Mutating a minibinder against a HicB family protein

A phenylalanine on one helix of the HicB family protein from Peribacillus deserti offers a binder an aromatic surface with acidic residues close by. From there the site runs along the helix and across neighbouring strands.

Target sequence, possibly a single domain: MGGEQMPFYQFYALVEPREDAFFVKFPDIKSCFAEGKTRTEAVTLAEDTLGAYLSFCEDERTEIPEPSSESDIEVIQGTSLVQVQVNTDQYKGRTP

Starting binder, 64 residues: SNRTERRIKAIIRFIMHLIGILRRLERRLAEAKSPEDKEFLREMIEEVAEQIEILIEKLREVLQ

This is the structural model for those sequences.
């Protein structure tokens, strides 16, 4: 019953621009981060990383952190906040 | 068993995912010009390497 209807997750991410790249980190999931040459690329890769991590957690039956609300996340000047949504079903069984 | 096989595959898949990220960060470090960006990238690389080590240890436990 539980979790059967829950392949979708939403976590806030922080996007930090650097020299010629954008870095994305998830305050709630320290093992998830991404990098890209554009903001759009970095966020897309962050979605992939988050999806891979959460799919791993589901397969391992590891506890998934509760997502922080927007008000709980400190946004430092020069960074921005984006909500990332993933569907873990698309990550199941992809790797030989 | 199927469950053990799924666990092994999931761990290996995530390790390979992190290795991909690590290689991209290493390429960026080689291209970076500012000392601040180099230090940031080194810290990120260390964090990814640590996560890979943790997962390798977890894999060893599952293979017992």

All structures and outcomes here were computed, and none was checked by experiment.

That phenylalanine, target F56, was contacted by binder I11 and F14 from the first helix and L55 and K58 from the second. Binder R7 and K58 formed salt bridges with target E60. On the strands, binder M44 lay against target F23 and F33, and binder R28 paired with target E35. Each step mutated the template, meaning the best binder so far, and was compared with it.

The first step combined I11M, F14N, H17M and F40D, and ranked worse. No reliable pose emerged. In the template, binder F14 had covered target A52, Y53 and F56, H17 had hydrogen-bonded to target T49, and F40 had rested on target R18 and F23. Making two aromatic positions polar plausibly cost hydrophobic contact, though no mutation could be blamed individually.

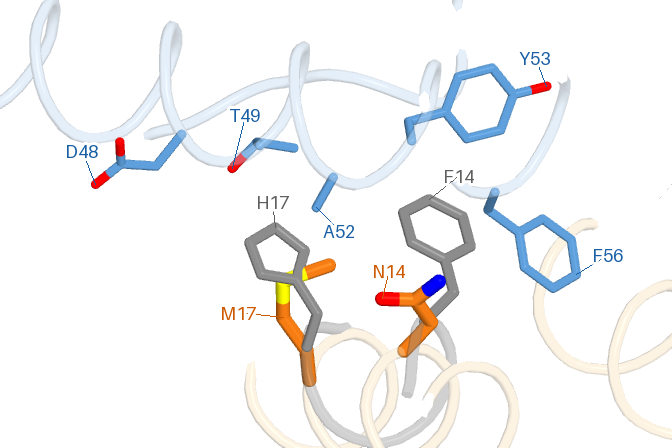
F14N and H17M near target T49, A52, Y53 and F56, with old side chains in gray, new ones in orange and target residues in blue. Throughout, dashed lines are the polar contacts of just the one model drawn; the text counts only contacts that most of the models share.

R13N, in the first helix, was predicted to be neutral. The arginine had lain against target Y91 and hydrogen-bonded to its backbone. Asparagine bonded to the backbone of target R94 instead, perhaps an even trade.

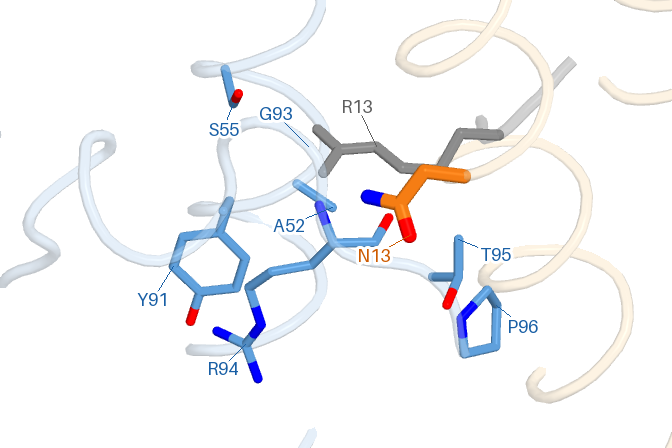
R13N beside target Y91 and R94.

R3K left the ranking about where it was. Lysine avoided the arginine's close approach to the similarly charged target R61, but found no lasting contact of its own.

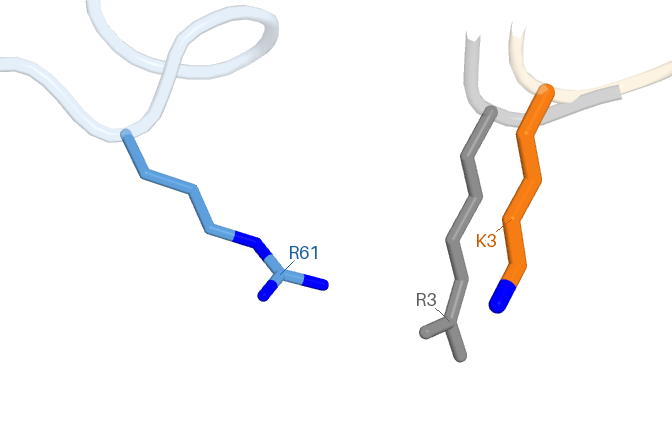
R3K near target R61.

I11N was also predicted to be neutral. Isoleucine had touched target F56 and E60, and asparagine kept the F56 contact, suggesting that this position need not be hydrophobic.

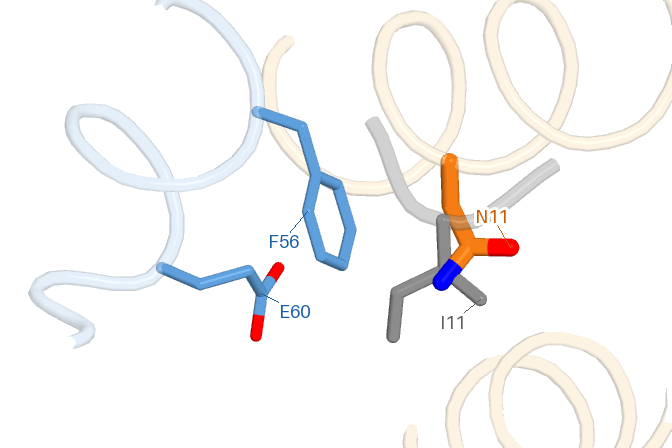
I11N with target F56 and E60.

With K58R, in the second helix, predicted binding was essentially unchanged. Arginine preserved the charge and the salt bridge to target E60, while giving up the lysine's contact with target F56. The starting design remained the template.

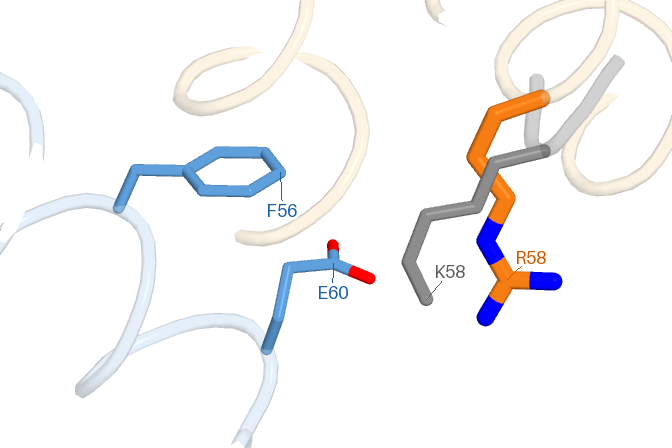
K58R with target F56 and E60.

L25F was predicted to boost binding and became the template. From the first helix, leucine had only grazed target F23, F33 and E35, whereas phenylalanine settled against F33 and E35. The larger ring probably filled spare room over the strands. Elsewhere, binder I21 reached target T49, while binder I11 loosened from target F56.

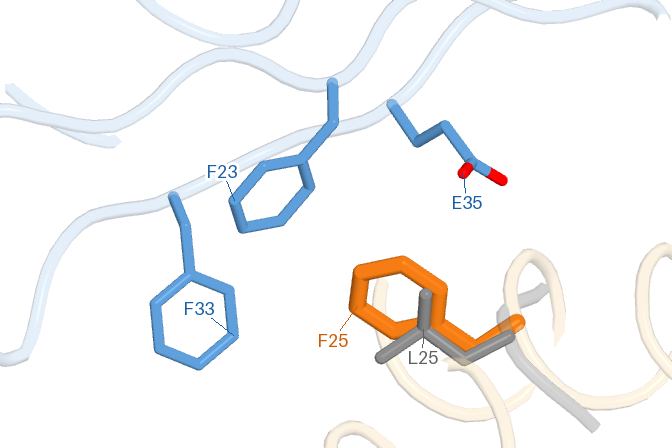
L25F over target F23, F33 and E35.

Q51D ranked worse. In the second helix, glutamine had lain against target S31 and hydrogen-bonded to its backbone. Aspartate hardly reached S31, and binder M44 lost target F33. A shorter side chain that cannot donate a hydrogen bond seemed a poor match for this backbone.

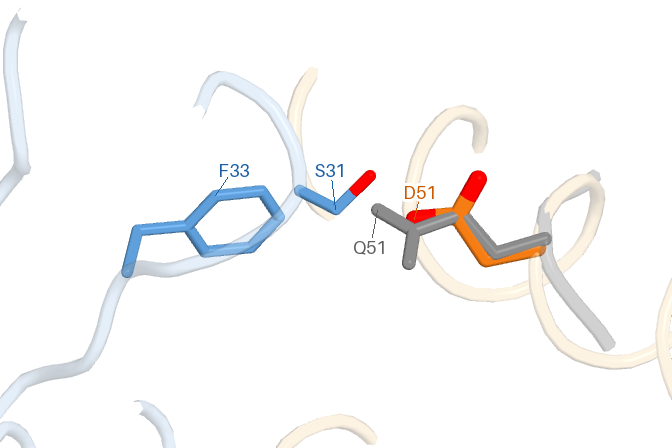
Q51D near target S31 and F33.

The charge reversal R28D was predicted to be deleterious. The salt bridge from the binder's first helix to target E35 gave way to two acids side by side, and their repulsion was the likely cost.

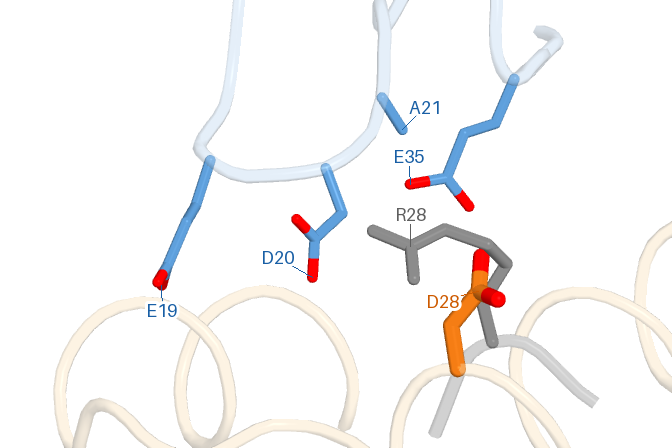
R28D near target E19, D20 and E35.

I11L was predicted to diminish binding. Leucine pressed on target F56, which isoleucine now only brushed, but binder R7 lost packing against target E60, K58 lost its salt bridge to that residue, and Q51 lost its hydrogen bond to target S31. Since asparagine had been tolerated on the earlier template, leucine's particular bulk and shape may have unsettled the neighbours.

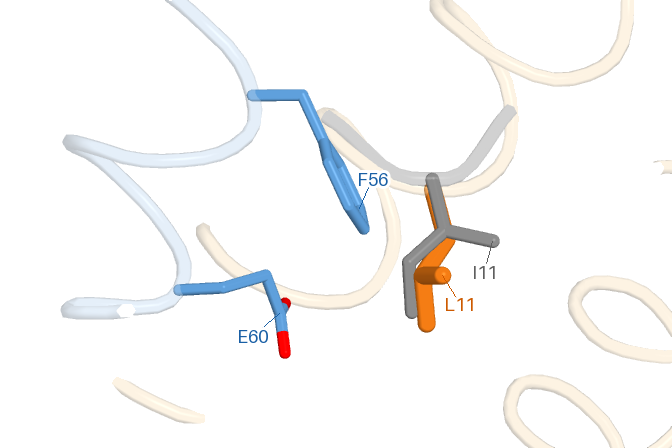
I11L with target F56 and E60.

Together, E31Q, L41D, E47K and Q51M ranked far worse. The complex could not be placed with confidence. Binder E31 and L41 had made little or no target contact, E47 had lain on target F33, and Q51 had bonded to target S31. Losing that bond, or putting a charge in place of a leucine, could have contributed, but the effects were not separable.

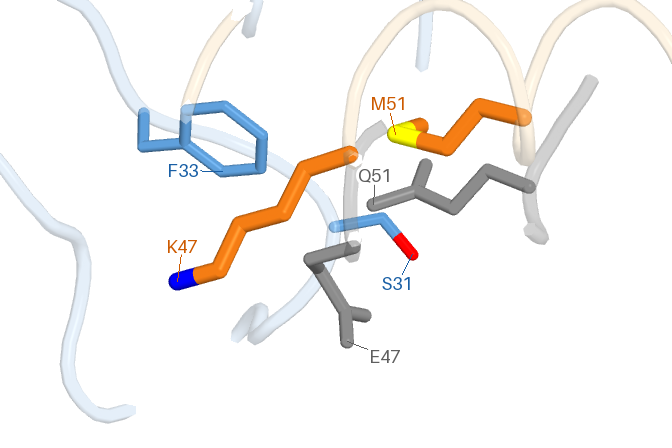
Q51M and E47K near target S31 and F33.

A32T, in the loop between the binder's helices, ranked far better and was carried forward. Neither alanine nor threonine held any steady target contact. Binder R24 gained a salt bridge and a backbone hydrogen bond with target E35, I11 returned to target F56, and H17 left target T49. The loop may have repositioned the helices, but the contacts did not explain so large a gain.

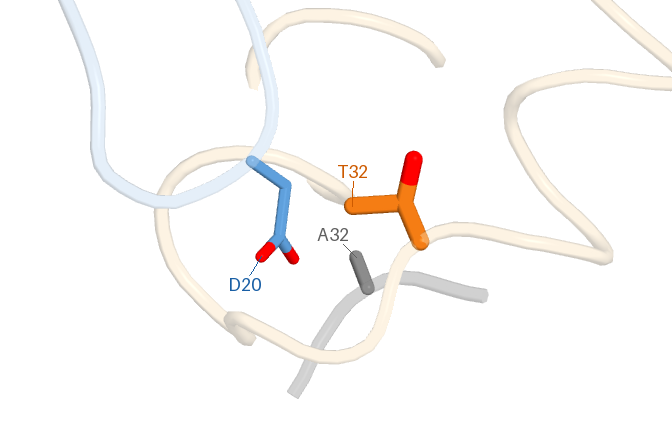
A32T with target D20.

The next step made K9S, F14L, H17T and I21N in the first helix, a set predicted to be beneficial. All four entered the template. Binder L14 covered target A52, Y53 and F56, as phenylalanine had. T17 packed against target T49, where histidine had been touching A52, and N21 replaced isoleucine's packing on T49 with a hydrogen bond. S9 just brushed target G93. Binder R3 and R6 also engaged target D59, while R24 lost its salt bridges. Small polar groups may suit the hydroxyl of T49, though the credit belonged to the whole set.

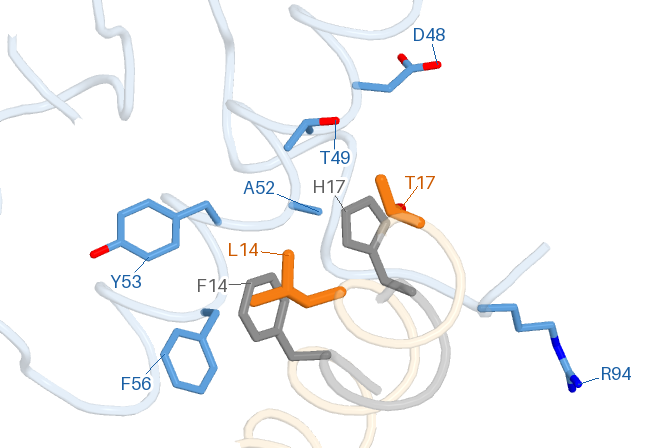
F14L and H17T along target T49, A52, Y53 and F56.

A variant carrying R24W, F25V, E31D and M44F ranked far worse. It yielded no trustworthy pose. Binder F25 had spread over target F23, F33, A34 and E35, with M44 sharing F23 and F33. Binder R24 had lain on target L45, and E31 had skimmed target K37. Shrinking one side chain while enlarging two others may have spoiled the fit over the strands.

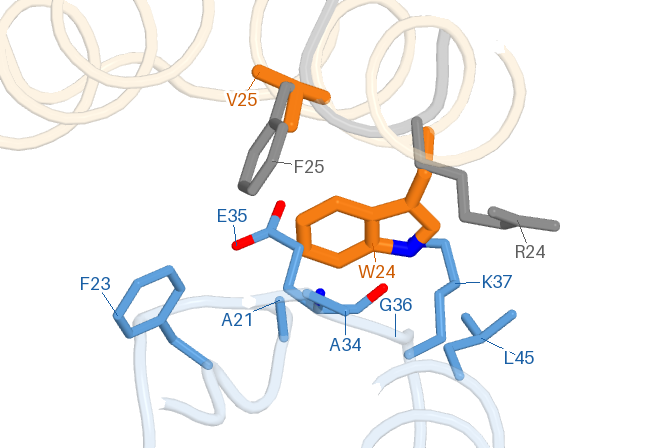
R24W and F25V near target F23, E35 and L45, with the variant laid onto the earlier design's pose.

S9A made no appreciable difference to the ranking. Serine had grazed target G93 and alanine grazed target R94 and P96, so neither appeared to offer this loop much.

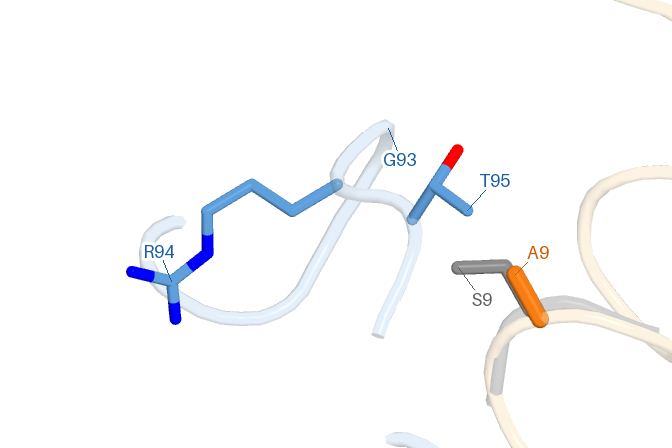
S9A near target G93, R94 and T95.

R28Q was predicted to be neutral. Glutamine stayed against target E35, without arginine's salt bridge or its contact with target A21, and binder E31 paired with target K37. Alongside R28D, this suggested that avoiding a negative charge mattered more than keeping a positive one.

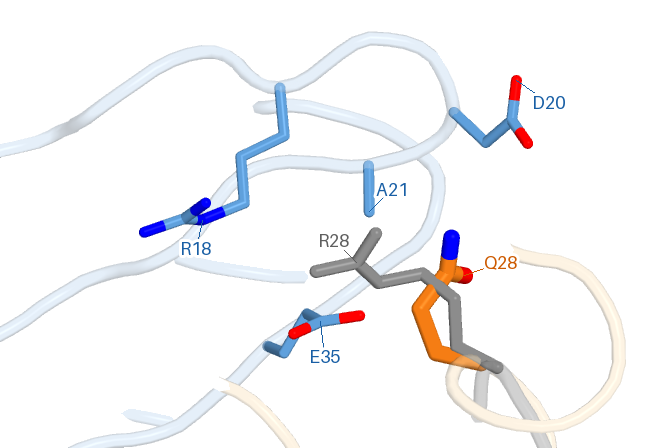
R28Q near target A21 and E35.

R13W ranked level with the template. Tryptophan gave up the hydrogen bond to the backbone of target R94 and spread across target Y91 and the loop from G93 to P96. As with R13N, changing the contacts here had little effect, perhaps because this end of the target is flexible.

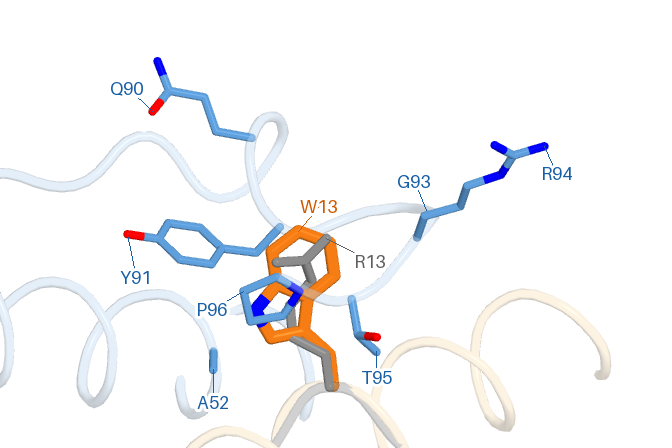
R13W against target Y91 and G93 to P96.

For K58N the prediction was again neutral. Asparagine lost the salt bridge to target E60 and scarcely touched target F56. Binder R7 also paired with E60 in the template, which may have made the lysine dispensable.

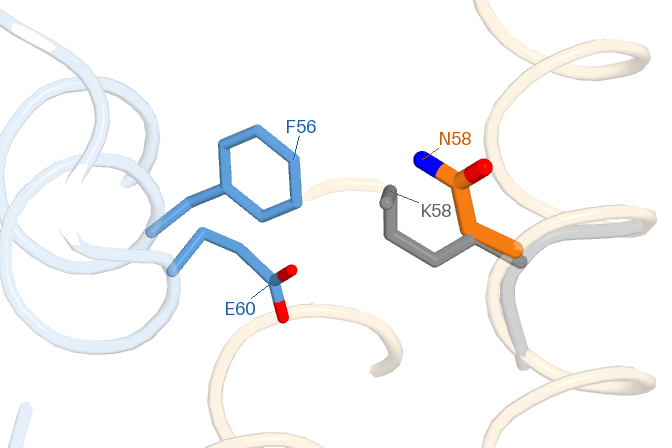
K58N with target F56 and E60.

R6G neither boosted nor diminished predicted binding. Glycine removed the salt bridge to target D59, which evidently added little at this end of the first helix.

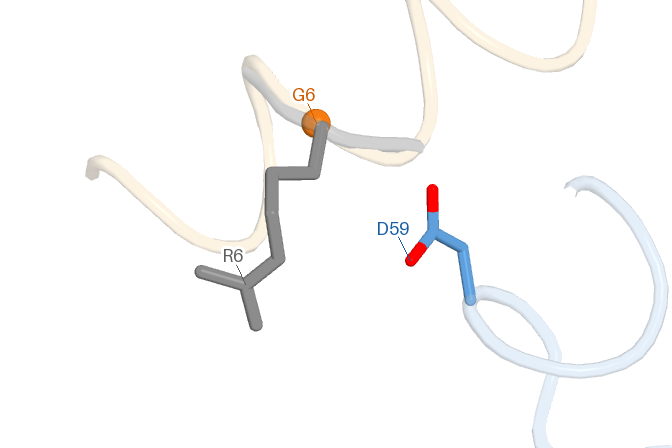
R6G near target D59.

The best design was therefore the template carrying K9S, F14L, H17T, I21N, L25F and A32T. It ranked far better than the start and had a confidently predicted interface.

Final sequence: SNRTERRISAIIRLIMTLIGNLRRFERRLAETKSPEDKEFLREMIEEVAEQIEILIEKLREVLQ

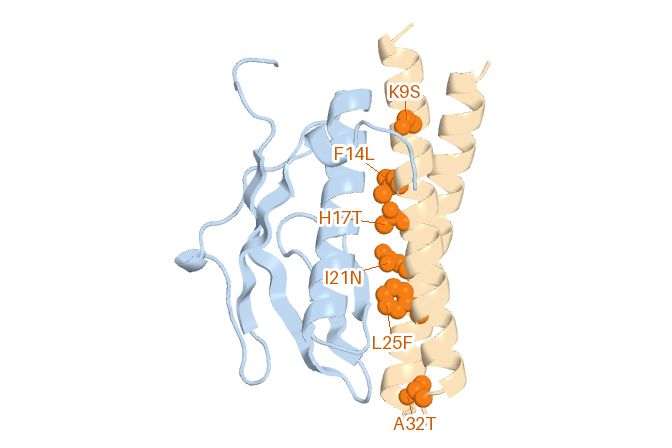
The final complex, with the target in pale blue, the binder in pale orange and side chains that differ from the start as orange spheres.

For this target, the predictions favor hydrophobic cover on two patches. On the helix, target A52, Y53 and F56 take a leucine or phenylalanine at binder position 14, with I11 and L55 also against F56. On the strands, target F23 and F33 take an aromatic ring at binder position 25, supported by F40, M44 and V48. Between the patches, the predictions favor binder T17 and N21 facing target T49, although these were tested only as part of a set. They also favor glutamine at binder position 51, which can hydrogen-bond to the backbone of target S31, and threonine at loop position 32, for reasons that remain unclear.

Positive binder residues complement target E35, D59 and E60, but the salt bridges from positions 6, 28 and 58 could each be removed without predicted cost, and positions 3, 9 and 13 tolerated the single mutations tried. The predictions argue against aspartate at binder position 28 or 51, leucine at position 11, and changing several side chains at once in ways that strip or crowd the hydrophobic patches.